An antibody Fv against a bacterial aspartyl protease

The chemical problem at this site was to cover a surface where long, charged side chains stand among strand and loop backbone. A binder must pair the polar groups it buries while finding enough nonpolar surface to rest on. The target was a bacterial aspartyl protease, possibly a single domain of it, and the binder was an antibody Fv. The structures and binding effects described here all came from computation, and experiments might show something different.

Target sequence: MGMTYVHMKMGRSGNGTQMRTLKFLVDSGALYTVAPAKTLKSLGVKPHSTRVFTLANGETIKRNVGDALFSYQGQKGSSPVIFGEAGDSSLLGTVTLETLGFILDPLARELKTLPMTLVGLR

Starting heavy chain (HC) and light chain (LC): VH: EVQLVESGGNLVQPGGSLRLSCEVSGFTIKDYAMSWVRQAPGQGLEWLSIIFRSGETEYAESVKDRFTISRPDSKNTLYLQMNSLRAEDTGTYFCARDDETRGIDMDVWGQGTTVTVSS VL: DIQMTQSPSSLSASVGDRVTITCQASQDINRMLNWYQQKPGKAPKLLIYGASNLHTGVSSKFSGSGSGTHFTLTISSLQPEDIATYYCQQYLMLPYSFGGGTKVEIK

Predicted structure:
Amino acid sequence: MGMTYVHMKMGRSGNGTQMRTLKFLVDSGALYTVAPAKTLKSLGVKPHSTRVFTLANGETIKRNVGDALFSYQGQKGSSPVIFGEAGDSSLLGTVTLETLGFILDPLARELKTLPMTLVGLR
Amino acid sequence: EVQLVESGGNLVQPGGSLRLSCEVSGFTIKDYAMSWVRQAPGQGLEWLSIIFRSGETEYAESVKDRFTISRPDSKNTLYLQMNSLRAEDTGTYFCARDDETRGIDMDVWGQGTTVTVSS
Amino acid sequence: DIQMTQSPSSLSASVGDRVTITCQASQDINRMLNWYQQKPGKAPKLLIYGASNLHTGVSSKFSGSGSGTHFTLTISSLQPEDIATYYCQQYLMLPYSFGGGTKVEIK
């Protein structure tokens, strides 16, 4: 499957907060969204915790984690975001997608709304 | 063949209005994001506005509240409505296509149309 | 907002010279950088996208490198048809922003 990118607004949680439109690589293998730490800080997103990740070579890294407000095609929602450091890609993770009610269509290379159809429970 | 052609550039007085057009061929305009970029005489490039596939829009602060980008569904044409024009709006205006899904932004440009704002 | 700083602002080189143009971003843009060529009186033409990927139909004498905040465009062997102004542009975050340009001439 080819690469899929989306433009998505990101900002600090709260009403009327400043938002910036960033281009994210959609990564269905990533749980959490990664965005540049400097951008998150400039928007006023504050870290609330740190997570430890183990790299393929066995080394560990730490990254700050916060919560950011995301907006796409009229849908808004807050989700966890990892403060990316130099060399980290800007990735859109599954928690953010599902929070906004979207799923990746890899053939069309676009986000589609999740089906909300309730069909007979069988 | 993909082609973008701008038109509507003219000489106008400060405070005046002008509408630029960008006719596209070789693709369906609504399947891409579209941007306007300008270049003052002898100067560099300045991004002005974008309309995304979703129809959402964004503007540079220098033109926010004065310029309006639009893309009527019944036409294969991008528009830029420019109001309250100033001398610093003088320049060549380009439209450009963004391939949102491939991440190749501004991959095709028009030839430009010239706007002159002077008393 | 992300500021893009290009250097040099102009350069003169001989036919056949290897030319390197640099671009620096005010914050980490990963590899989200394009290079454009603009010949006098013409629209910009995309050369390189994603810092290092050659756009369709562009000569392999152009190459791009870098990530993060420092990027380069290289012309392996300068020819008269390469006389132009070259621009870098970031596309990580709106507003999109361009470098100030590098005017390339033949001495």

Numbering runs sequentially along each chain, not by an antibody scheme. Binder residues are marked HC or LC, and unmarked residues belong to the target.

In the starting model, LC CDR3 lay along the target strand from R20 to K23 and hydrogen bonded to its backbone. LC CDR1 reached K38, T39 and D88, while the HC loops met H7, Q73 and R109. Salt bridges joined LC D1 to R20, HC D105 to K23, HC E58 to K9 and HC R53 to E110.

Computed binding went up with the mutation Y to M at position 91 of LC CDR3. The tyrosine had rested against K23, whereas the methionine only grazed it. Elsewhere, LC N30 gained a hydrogen bond to the G87 backbone, and the LC L94 backbone gained one to R20. A flexible side chain may have let the surrounding loops settle better. This mutant became the running best.

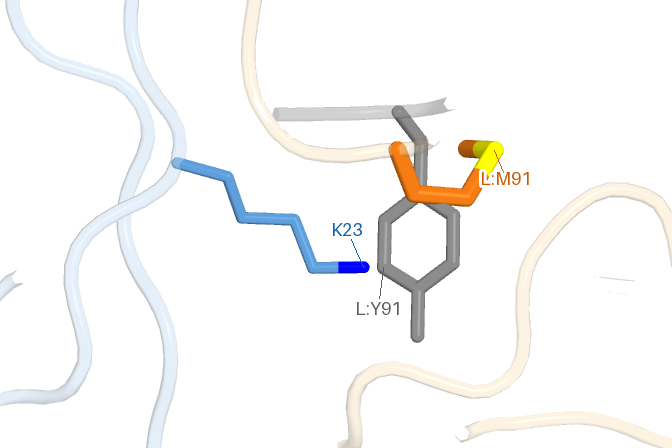
LC Y to M at position 91 beside K23, with the old side chain gray, the new one orange and target residues blue. The close-ups each come from a single predicted structure, whose polar contacts are dashed; the description keeps to bonds found in a majority of the models.

Changing M to L at position 32, in LC CDR1, was predicted to be beneficial. The methionine had leaned on K23, and the shorter, branched leucine hardly reached it. Reduced contact does not itself explain a gain, though leucine may have left the lysine more room. The mutation joined LC M91 in the running best.

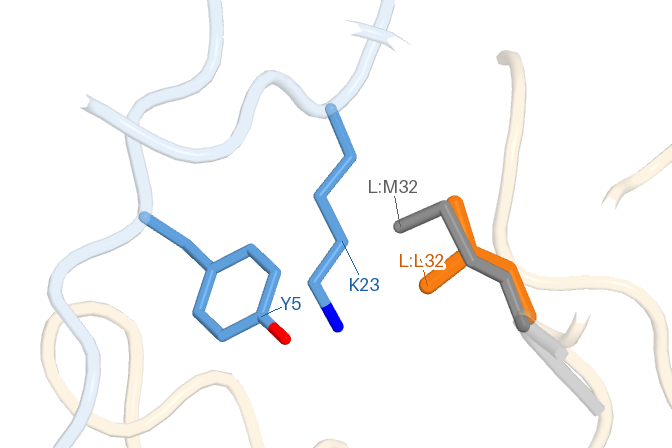
LC M to L at position 32, with target Y5 and K23.

Predicted affinity fell sharply with N to L at position 30 of LC CDR1. The asparagine had hydrogen bonded to the backbone of G87 and D88, while leucine lay against S89 and S90 instead. A hydrocarbon side chain cannot satisfy peptide groups, which probably accounted for the loss. The asparagine stayed.

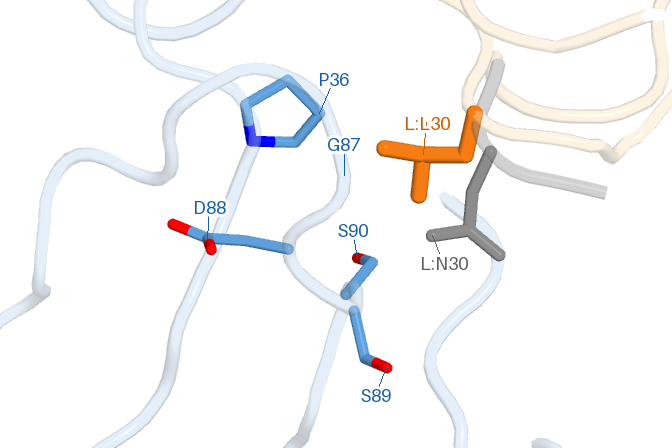
LC N to L at position 30, with target P36 and the G87 to S90 stretch.

The mutation E to H at position 58, in HC CDR2, was disfavored by the calculation. Glutamate had made a salt bridge with K9 and a hydrogen bond to T21, and histidine kept only a packing contact with T21. HC E56 took over the bridge to K9 but gave up its bond to the Q73 backbone. That rearrangement apparently did not make up for the losses, and the mutation was dropped.

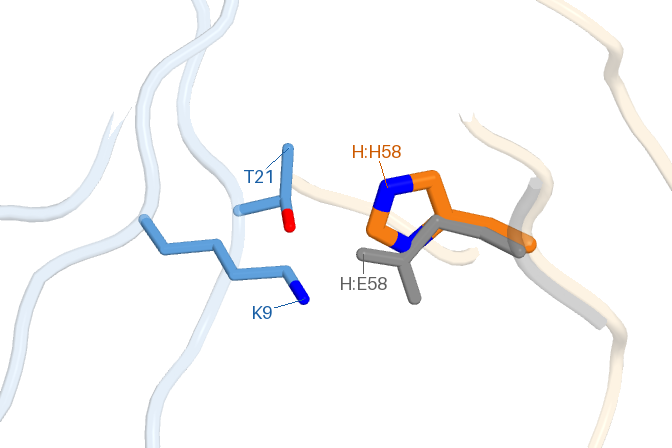
HC E to H at position 58, with target K9 and T21.

Replacing F with Y at position 52 of HC CDR2 was predicted to be neutral. Either ring sat against H7, and the added hydroxyl found no target partner. The bridge from HC E58 to K9 disappeared at no evident cost. The running best kept its phenylalanine.

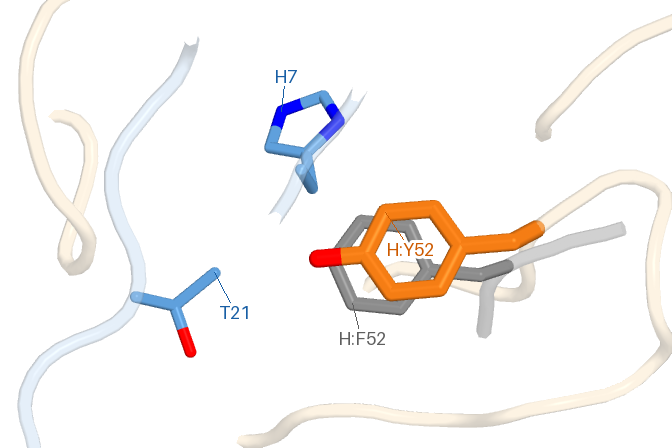
HC F to Y at position 52, with target H7 and T21.

Computed binding held level with E to Q at HC position 58. Glutamine lost the salt bridge to K9, but it retained the hydrogen bond to T21 and nestled against that residue. Read alongside the histidine mutant, this suggested that the bond to T21 mattered more than the charge. With no gain, the glutamate remained.

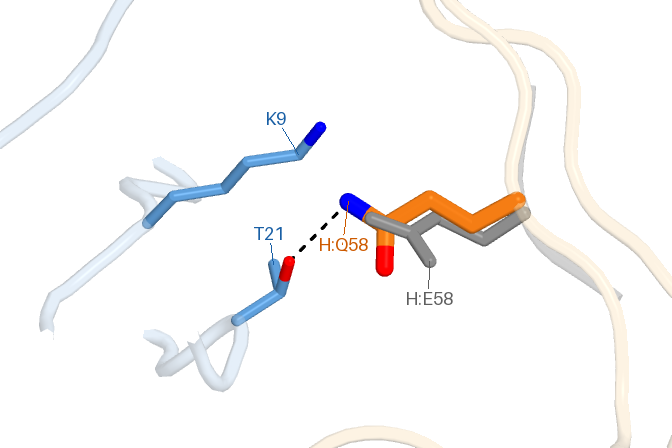
HC E to Q at position 58, with target K9 and T21.

The mutation L to F at position 92 of LC CDR3 was predicted to be tolerated, without benefit. Phenylalanine preserved the main-chain bond to K23 and the contact with P36, and also reached L22. LC D28 now touched P36, and LC N30 switched its hydrogen bonds from G87 and D88 to S90, while HC E56 lost its bond to Q73. The gains and losses seemed to cancel, and leucine was retained.

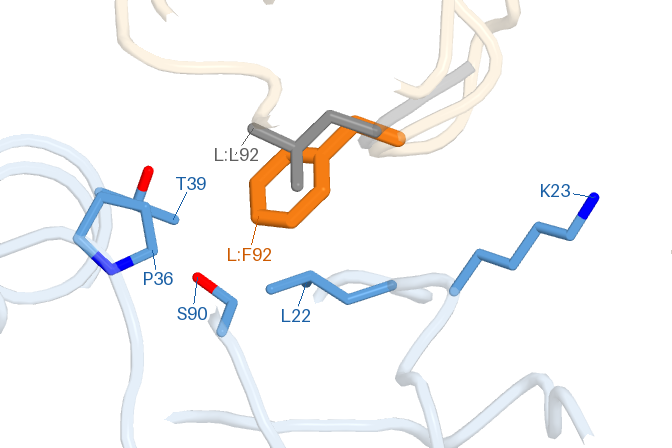
LC L to F at position 92, with target L22, K23, P36, T39 and S90.

Predicted affinity was essentially unchanged by T to L at position 101, in HC CDR3. Threonine had contacted R109 and made a main-chain hydrogen bond with Y5, and leucine kept only the R109 contact. A larger nonpolar surface may have offset the missing bond. The mutation was not carried forward.

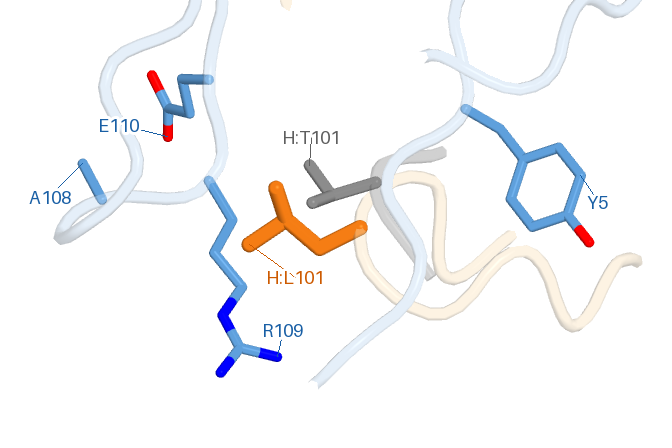
HC T to L at position 101, with target Y5, A108, R109 and E110.

Changing D to R at position 28 of LC CDR1 was predicted to be deleterious. Aspartate had hydrogen bonded to the G87 backbone, whereas arginine merely lay against A86, and LC N30 lost its own bond to G87 as well. The long cation was probably a poor substitute for a short acceptor at this loop, so the aspartate was kept.

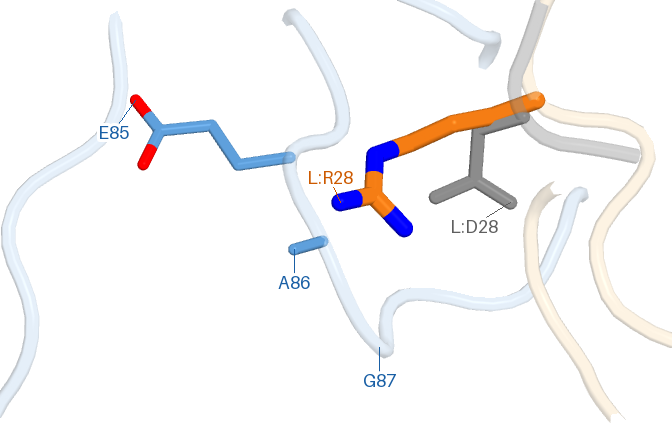
LC D to R at position 28, with target E85, A86 and G87.

Computed binding went down steeply with N to I at LC position 30. Like leucine, isoleucine traded the hydrogen bonds to G87 and D88 for contact with S89 and S90. Differently branched side chains had now paid a similar price, pointing to the missing amide as the likely cause. The running best was unchanged.

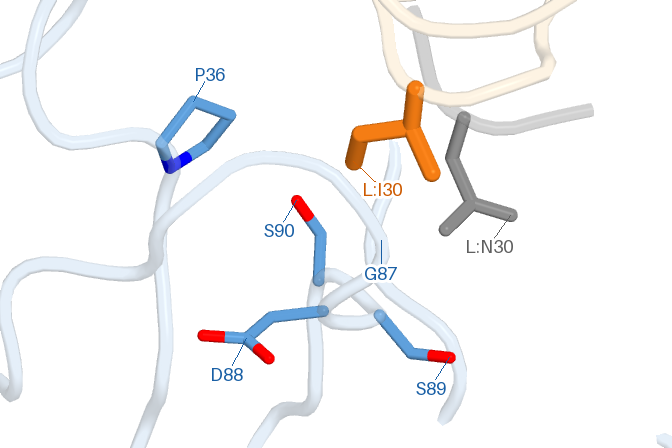
LC N to I at position 30, with target P36 and the G87 to S90 stretch.

The calculation disfavored F to R at HC position 52. Arginine maintained the contact with H7 and even added a hydrogen bond to it, so the contacts alone did not explain the result. Since tyrosine had been tolerated, the position perhaps preferred an aromatic ring to a flexible, charged group that is costly to bury. Phenylalanine stayed.

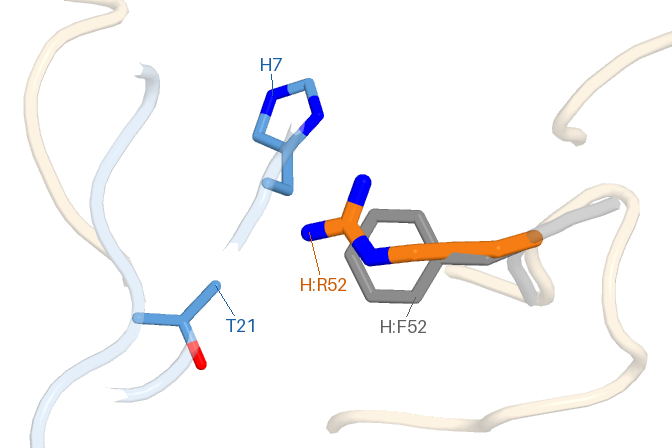
HC F to R at position 52, with target H7 and T21.

The mutation T to P at HC position 101 was predicted to be advantageous. Proline kept both the main-chain bond with Y5 and the contact with R109. Next door, HC E100 now touched and hydrogen bonded to H7, and HC F52 gained contact with T21. Because leucine had brought no gain, proline's restraint on the loop backbone was a likelier cause than nonpolar character. This mutant became the running best.

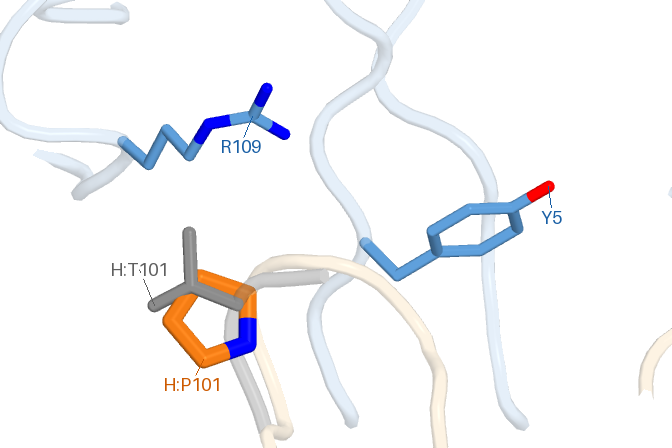
HC T to P at position 101, with target Y5 and R109.

Exchanging Y for L at position 96 of LC CDR3 left computed binding about where it was. The tyrosine's hydrogen bond to H7 vanished, and leucine made no lasting contact with the target. HC R53 lost its bridge to E110, while HC S54 met Y72 and LC L32 met K23. The bond to H7 thus looked dispensable or readily compensated, but the mutation was not adopted.

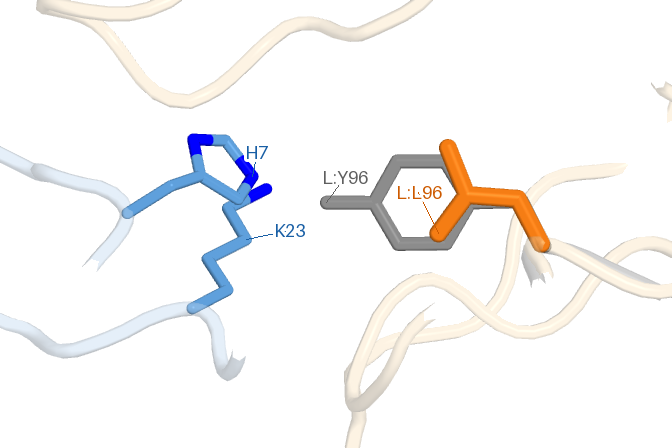
LC Y to L at position 96, with target H7 and K23.

The mutation L to F at position 94, also in LC CDR3, was predicted to be neutral. The backbone bonds to R20 and T21 survived, as did the side-chain contact with T21, and the ring extended to H7. HC E58 also gained packing with T21, and LC M93 with T39. This position probably contributed mainly through its backbone, and leucine remained.

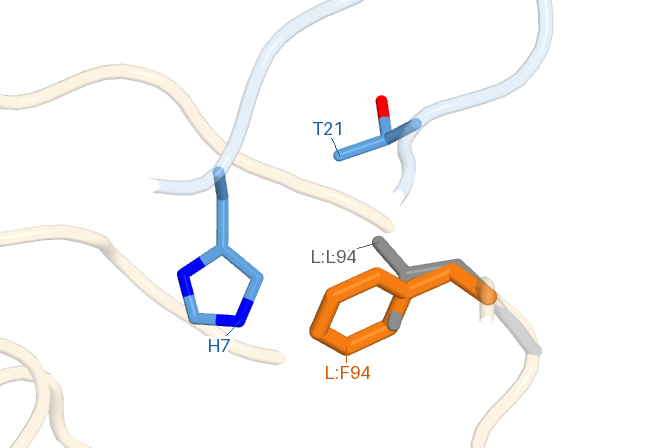
LC L to F at position 94, with target H7 and T21.

Changing M to K at position 93 of LC CDR3 was predicted to be severely damaging. Methionine had lain against R20 and L22, but the lysine mutant could not be placed reliably on the target, so its contacts were unknown. A positive charge between an arginine and a leucine would plausibly suffer both repulsion and loss of hydration. The mutation was discarded.

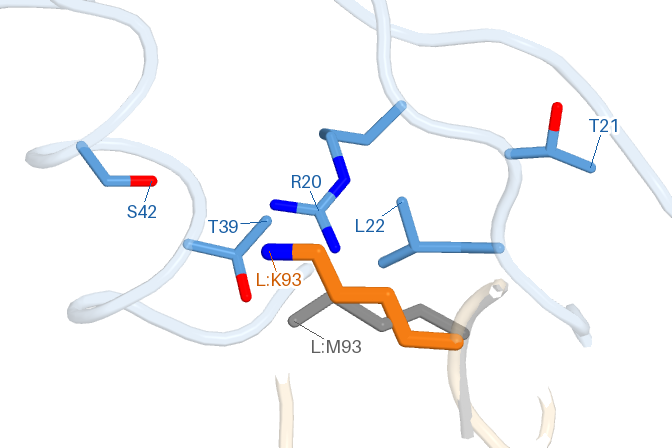
LC M to K at position 93, laid onto the earlier design's pose, with target R20, T21, L22, T39 and S42.

The best design overall carried Y to M at LC position 91, M to L at LC position 32 and T to P at HC position 101. Its predicted binding was far better than that of the starting design, and its interface was modelled with confidence.

Final sequences: VH: EVQLVESGGNLVQPGGSLRLSCEVSGFTIKDYAMSWVRQAPGQGLEWLSIIFRSGETEYAESVKDRFTISRPDSKNTLYLQMNSLRAEDTGTYFCARDDEPRGIDMDVWGQGTTVTVSS VL: DIQMTQSPSSLSASVGDRVTITCQASQDINRLLNWYQQKPGKAPKLLIYGASNLHTGVSSKFSGSGSGTHFTLTISSLQPEDIATYYCQQMLMLPYSFGGGTKVEIK

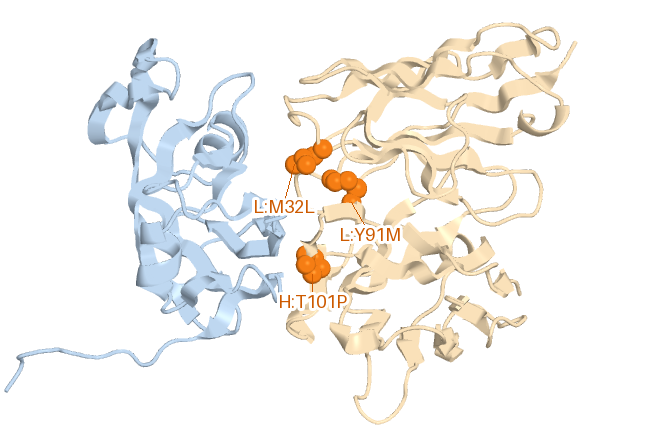
The final complex, with the target pale blue, the binder pale orange and the side chains that differ from the start as orange spheres.

For this target, the predictions favored an interface built on backbone hydrogen bonds, with LC positions 92 and 94 running along R20 to K23 and accepting either leucine or phenylalanine. Between them, LC 93 was best left as an uncharged methionine against R20 and L22. The G87 and D88 backbone called for short polar partners, aspartate at LC 28 and asparagine at LC 30. Near K23, methionine at LC 91 and leucine at LC 32 were preferred despite their lighter contact, with HC D105 supplying the countercharge. In the HC, the calculation favored an aromatic ring at 52 against H7, glutamate or glutamine at 58 to bond with T21, and proline at 101 beside Y5 and R109. It argued against aliphatic side chains at LC 30, histidine at HC 58, and positive charges at LC 28, HC 52 and especially LC 93.